# Fitting a minibinder to a DUF1320 domain-containing protein

A phenylalanine projects from a helix of our target, a DUF1320 domain-containing protein, offering an aromatic ring amid charged neighbours. A 64-residue minibinder is modelled against this site.

Target sequence: MFASAAQVINKIGINLLLQFVSGKFGDVADYDNQPQAIDIQTALQNTPQTQLQQQISDWYHESDKTVTALITGYVARFSLTQADITASVLPGIYIDLMQYELCINTADEDISDKRNFAIRQLDKVSKGVIQIKTNTHTQSTTAMRTRKVMSSFDLGRF

Starting binder: SYAARYPGVPDDPALQERFLEEVQRRLAAPEGQDYFEVEAEVARENGYTPEQLRYAVYARIDLL

Structure prediction before any mutation:
Amino acid sequence: MFASAAQVINKIGINLLLQFVSGKFGDVADYDNQPQAIDIQTALQNTPQTQLQQQISDWYHESDKTVTALITGYVARFSLTQADITASVLPGIYIDLMQYELCINTADEDISDKRNFAIRQLDKVSKGVIQIKTNTHTQSTTAMRTRKVMSSFDLGRF
Amino acid sequence: SYAARYPGVPDDPALQERFLEEVQRRLAAPEGQDYFEVEAEVARENGYTPEQLRYAVYARIDLL
């Protein structure tokens, strides 16, 4: 996958996530039952224990499915392994897209601009402007631009 | 420019190019470093946050 839940929390920030979770799932009439940071941490990284945590978990997983499908649409032709993905710019792009998806209730121009910037990078990846390592012979020319740091052993011997 | 939109992102094209090259060099290394480790390491070594480093690399890629 592109990034773990721990990486999503670390890169987006627990305070920003809590702001949107509280707006989405908070009940102003029940202030003793408002979302806390532990609810986000449990819902995303562990097994949900409450209805609130389950709602947060479902929301996170639907966002992940949406972003994963979007990225996959751009890069499916490369037949990337998990190692290829982890050693590419795709995890960074995923974080920016997840921030937008998790915060879709916002008119925040900064978050929208980050999404648009990430989409442009993803488009450049799909067009072969930025190399992602592949393990198939038929894609070696698509990957050539950044190959000077890859040994000829990795691709030139296939 | 992206530097005006996102404070602290280096706006020097030569520096952005060095960052893209360094990130890709480390990602291609046999040790198999993951992207977030590379991002954090390059950022720290050069006095930037990981996010500033990422957008400097994006800015270089955007020109390609």

Every structure and binding effect here comes from computation, and none from measurement. Each candidate is built from and compared with the reference, the best design so far. Mutations are always in the binder.

## The ends of helix 3 and the target's lysines

Binder I61, on helix 3, rests against target Q121, K124 and I130. Does I to L at position 61 leave binding better or worse than in the starting design?

Result: Far worse, by prediction, with no reliable placement of the binder. Leucine matches isoleucine in size, so where the side chain branches may matter.

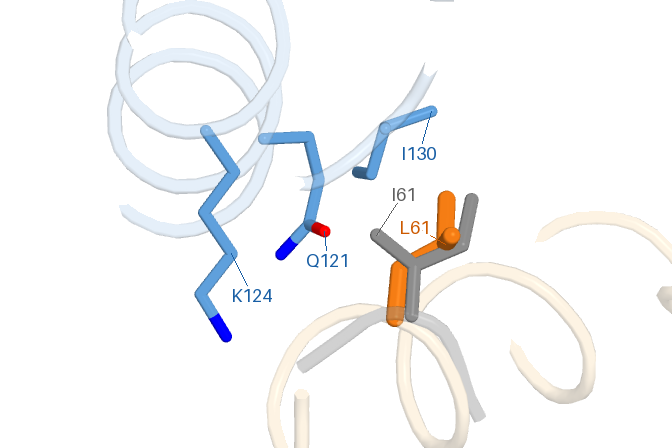
I to L at position 61, with the old side chain gray, the new one orange, and target Q121, K124 and I130 blue. Dashes in these pictures mark polar contacts in a single prediction; a bond that most other predictions lack is treated as absent in the text.

Binder E39, on helix 2, forms a salt bridge with target K11. Does the binder attach better after E to D at position 39, together with I to Y at position 61 beside target I130?

Result: No, it is predicted to attach far less well, and its position is uncertain. Aspartate may fall short of the lysine, or tyrosine may crowd its neighbours; this candidate cannot separate the two.

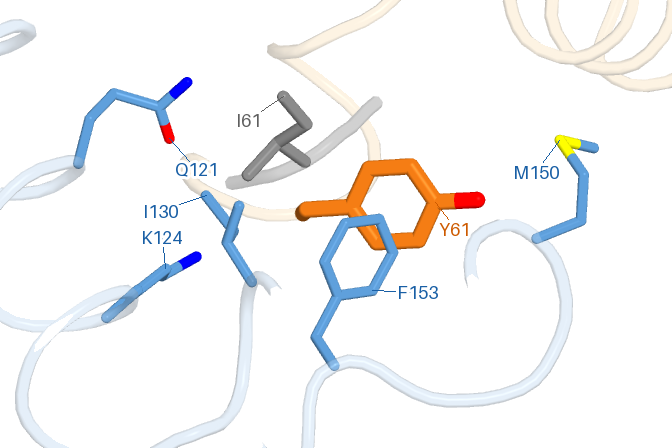
I to Y at position 61, near target Q121, K124, I130, M150 and F153.

Binder E51, early in helix 3, pairs with target K114. What happens when the binder carries E to D at position 51?

Result: Predicted binding improves, and this candidate becomes the reference. D51 leaves target K114 and just grazes target K11, while binder Y2 gains packing and a backbone hydrogen bond at target D113. Binder R54 also nears target K11, so the shorter acid may help offset those like charges.

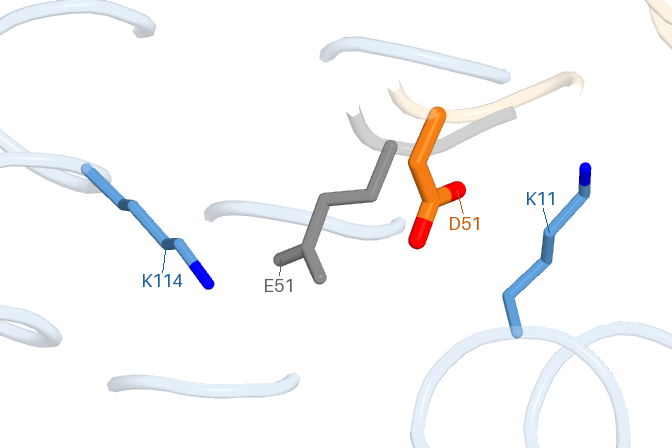
E to D at position 51, with target K11 and K114.

## Helix 1, its following loop and the middle of helix 3

Binder A28, on helix 1, has no lasting contact with the target. Is binding better or worse with A to R at position 28?

Result: Better, in the model, and the mutation is carried forward. R28 hydrogen-bonds to the backbone of target Q131, and binder Y58 gains target A118, although binder Y2 loses its new contacts. Arginine's length probably brings a target loop within reach.

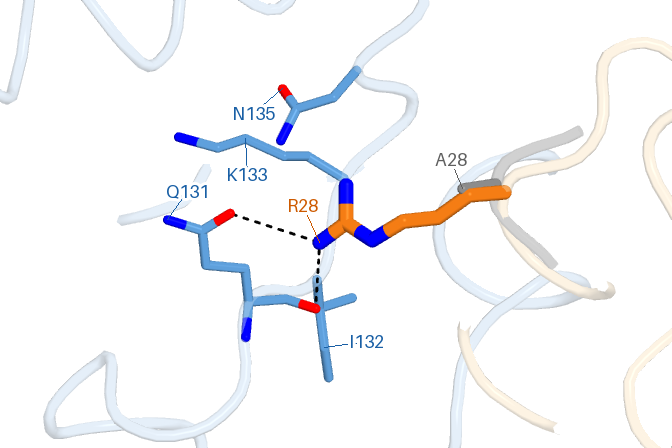
A to R at position 28, beside target Q131, I132, K133 and N135.

Binder A59, on helix 3, only brushes target F117. Can you say whether A to G at position 59 makes the binder attach better?

Result: No, computed binding is much weaker, and no dependable complex emerges. With so little contact to lose, the likelier cause is that flexible glycine destabilizes the helix.

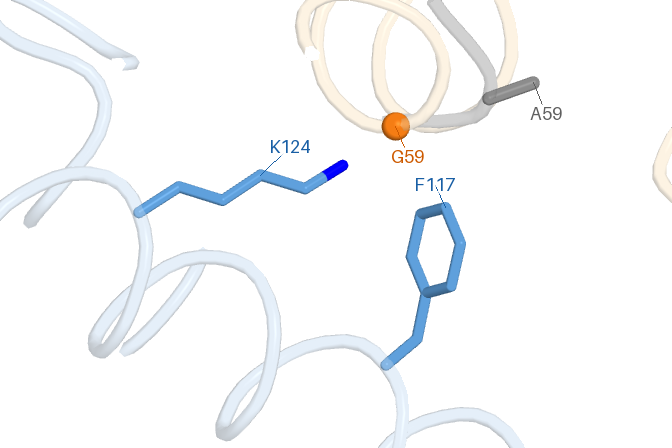
A to G at position 59, with target F117 and K124.

Binder Q33, in a loop, grazes target A87. Binder Y58, on helix 3, lies against target I93, D96, F117, A118 and Q121, hydrogen-bonding to D96 and the backbones of G92 and I93. What follows from Q to R at position 33 plus Y to F at position 58?

Result: Predicted binding improves greatly, and both mutations enter the reference. R33 only skims target T86 and A87. F58 gives up the hydrogen bonds and nestles against target G92, I93, F117 and Q121. Burying tyrosine's hydroxyl may cost more than its bonds repay, but neither mutation is tested alone.

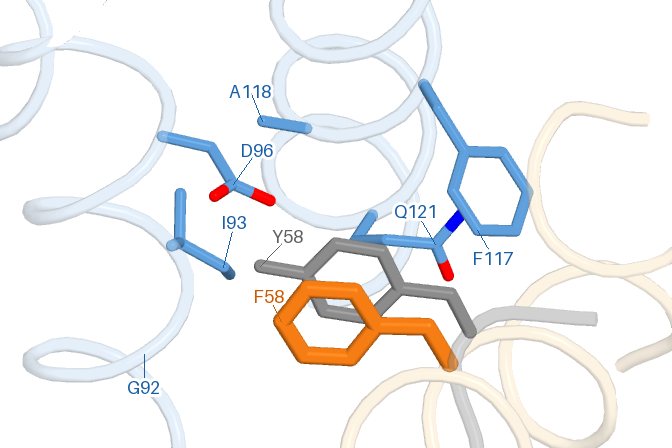
Y to F at position 58, among target G92, I93, D96, F117, A118 and Q121.

In this reference, binder R28 leans on target Q131. Does R to Y at position 28 strengthen or weaken binding?

Result: It weakens modelled binding sharply. Yet Y28 hydrogen-bonds to the backbone of target Q131 and also engages target K133. The local contacts do not explain the drop, though binder Q24 loses its own hydrogen bond to target Q131.

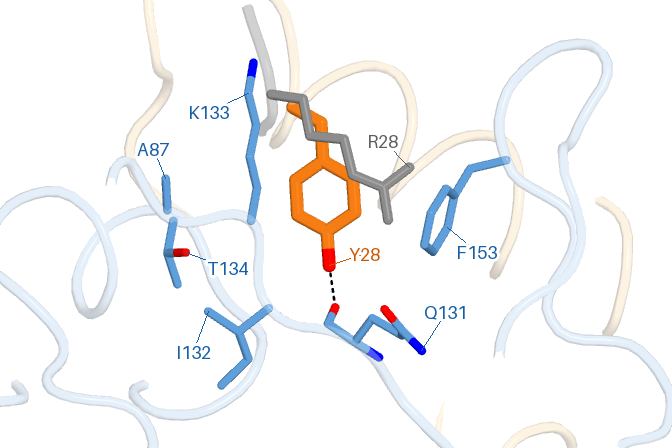
R to Y at position 28, with target residues including Q131, I132, K133 and T134.

Binder R54, on helix 3, sits near target K11, forms a salt bridge with target D96 and hydrogen-bonds to the backbone of target G92. Does the binder hold on better after R to Y at position 54?

Result: No, it is expected to hold far less well. Y54 merely touches target G92, and the binder shifts. Losing the salt bridge and hydrogen bond apparently outweighs any relief of repulsion from the lysine.

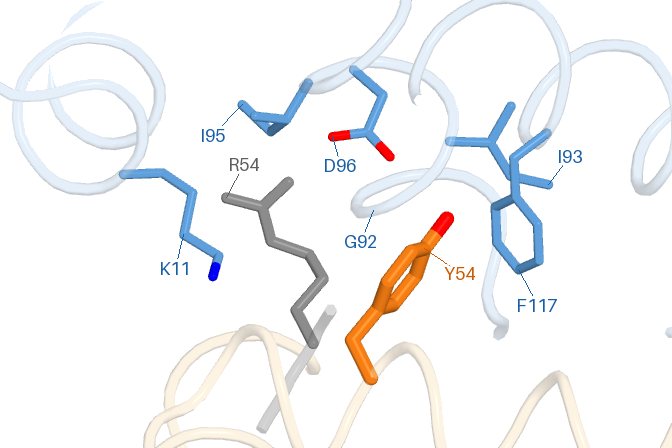
R to Y at position 54, with target K11, G92, I93, I95, D96 and F117.

Binder R33 lightly touches target T86 and A87, while binder A56, on helix 3, has no steady partner on the target. What happens with R to M at position 33 and A to V at position 56?

Result: Computed binding deteriorates greatly. Neither new residue keeps a target contact, the binder moves, and its Y2 loses target D110. Removing a charge or putting branched valine in the helix could be responsible.

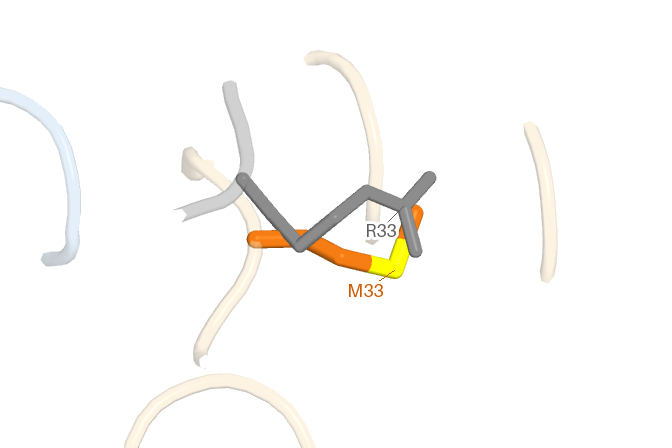
R to M at position 33, with no target residue close enough to draw.

## The C-terminal end and helix 2

Binder D62, closing helix 3, touches target F117, forms a salt bridge with target R120 and hydrogen-bonds with target Q121 and K124. Is the binder better or worse off with D to L at position 62?

Result: Far worse in predicted binding, with no trustworthy arrangement of the complex. Leucine cannot replace the acid's polar interactions, which probably anchor this end of the helix.

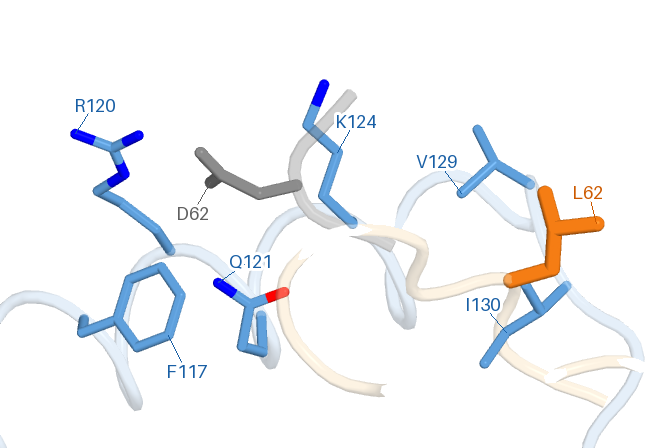
D to L at position 62, overlaid on the earlier design's pose, with target F117, R120, Q121, K124, V129 and I130.

Binder L27, on helix 1, meets target A87 and S88. Binder F36, on helix 2, fits against target Q7, K11, P91, G92 and I95. Do L to F at position 27 and F to Y at position 36 improve attachment?

Result: No, predicted attachment is far poorer, and the binder cannot be placed with confidence. Either enlarged side chain might overfill its space.

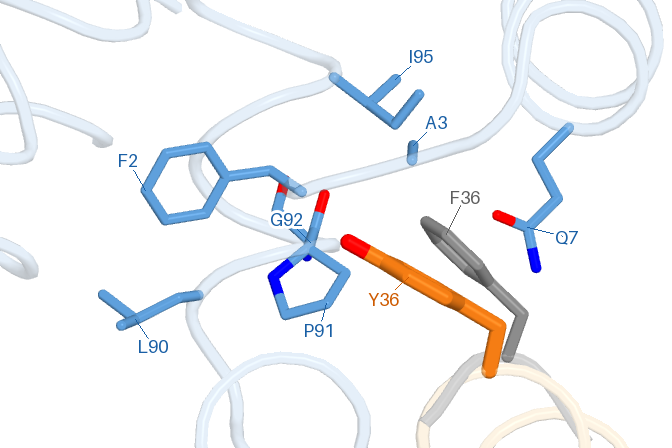
F to Y at position 36, overlaid on the earlier design's pose, with target residues including Q7, P91, G92 and I95.

Binder L64, at the chain's tip, rests on target V129. How does binding respond to L to Y at position 64?

Result: It falls steeply in the model. Y64 keeps target V129 and adds target I130 and a backbone hydrogen bond to target K124. However, binder S1 and Y2 lose target F117 and D110 respectively, so the ring may disturb the overall fit.

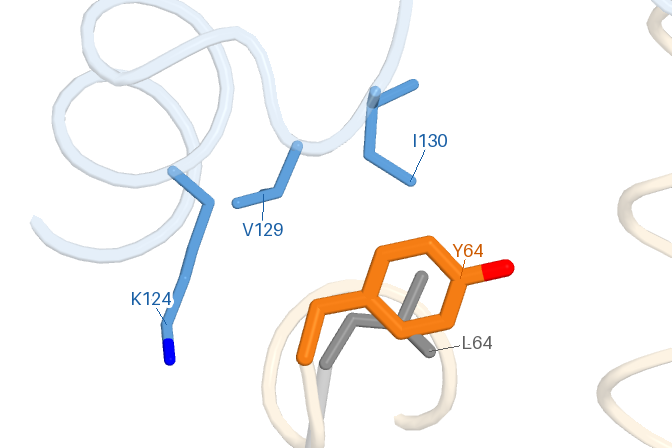
L to Y at position 64, beside target K124, V129 and I130.

Binder E39 still pairs with target K11. Does E to F at position 39 leave binding better or worse?

Result: Much worse, as computed. F39 finds no lasting target contact, suggesting that the ring offers nothing in exchange for the salt bridge.

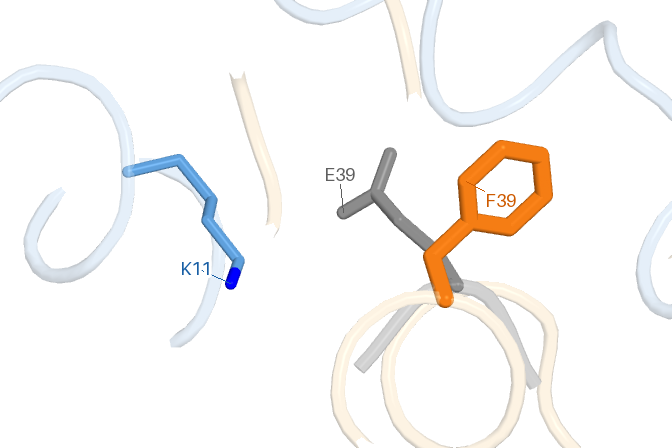
E to F at position 39, with target K11.

Binder F36 covers the patch around target P91, while binder Y55, on helix 3, touches target D96 and F117 and hydrogen-bonds to the former. Does the binder attach better with F to Y at position 36 and Y to I at position 55?

Result: No, it is modelled to attach far less well, and it shifts. Y36 retains only target K11, and I55 only target F117. A hydroxyl added at a largely nonpolar patch and one removed beside an acid are both plausible causes.

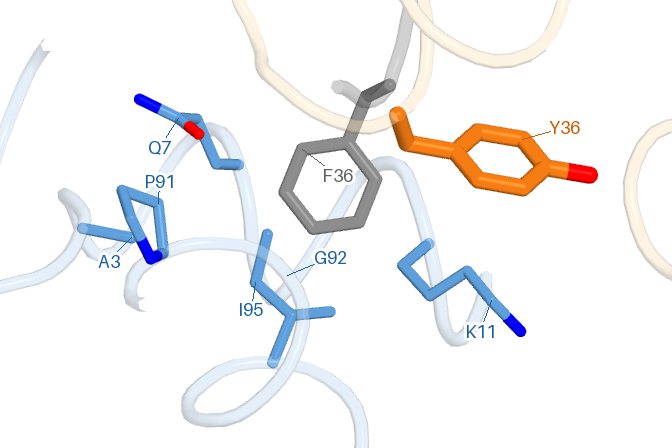
F to Y at position 36, with target A3, Q7, K11, P91, G92 and I95.

## Around target F117 and D113

What happens with Y to V at position 55 alone, replacing the tyrosine that spans target D96 and F117?

Result: Predicted binding deteriorates greatly. V55 loses target D96 and scarcely reaches target F117, suggesting that tyrosine's reach, its hydroxyl or both matter here.

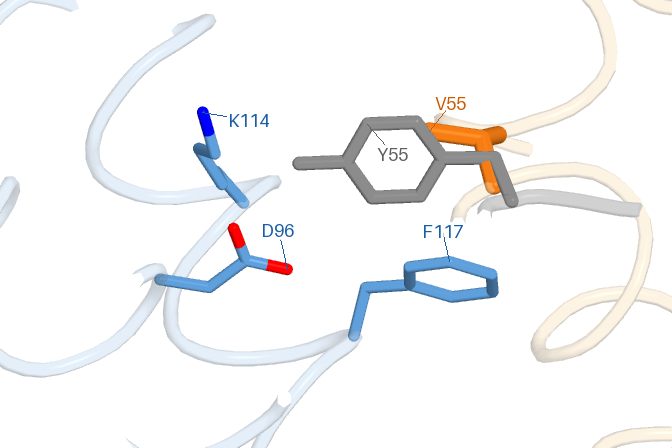
Y to V at position 55, with target D96, K114 and F117.

Binder R5, in the N-terminal loop, forms a salt bridge with target D113. Is binding better or worse after R to K at position 5?

Result: Neither; predicted binding looks about equal, and the reference keeps arginine. K5 makes the same salt bridge, so either positive side chain seems to serve.

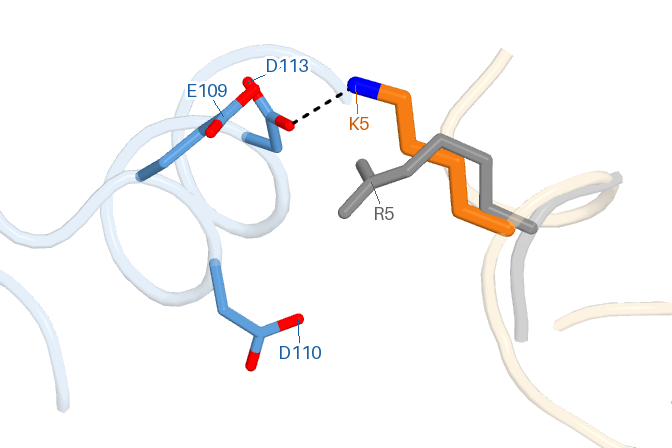
R to K at position 5, with target E109, D110 and D113.

## The interface as a whole

The best design carries A to R at position 28, Q to R at position 33, E to D at position 51 and Y to F at position 58. It is predicted to bind far better than the start, with a confidently modelled interface.

Final binder: SYAARYPGVPDDPALQERFLEEVQRRLRAPEGRDYFEVEAEVARENGYTPDQLRYAVFARIDLL

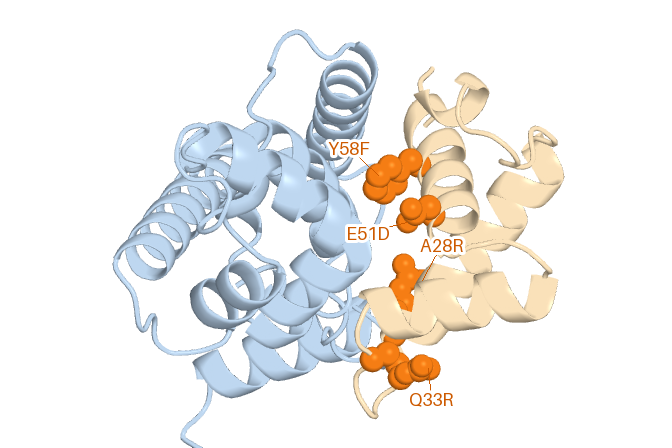
The final complex, with the target pale blue, the binder pale orange and side chains that differ from the start as orange spheres.

The predictions favor a nonpolar centre: binder F36 against target P91 and I95, binder F58 between target I93 and F117, and binder I61 beside target I130. Around it they favor complementary polar groups, with binder R54 and Y55 facing target D96, binder E39 and D51 facing target K11, binder D62 facing target R120, and arginine or lysine at position 5. At the edges they prefer arginine at position 28 and leucine at position 64. Binder R33 and F58 are supported only as a pair.

The same predictions argue against trading salt bridges for uncharged bulk, shortening binder Y55, putting glycine at position 59, or replacing binder I61, even with leucine.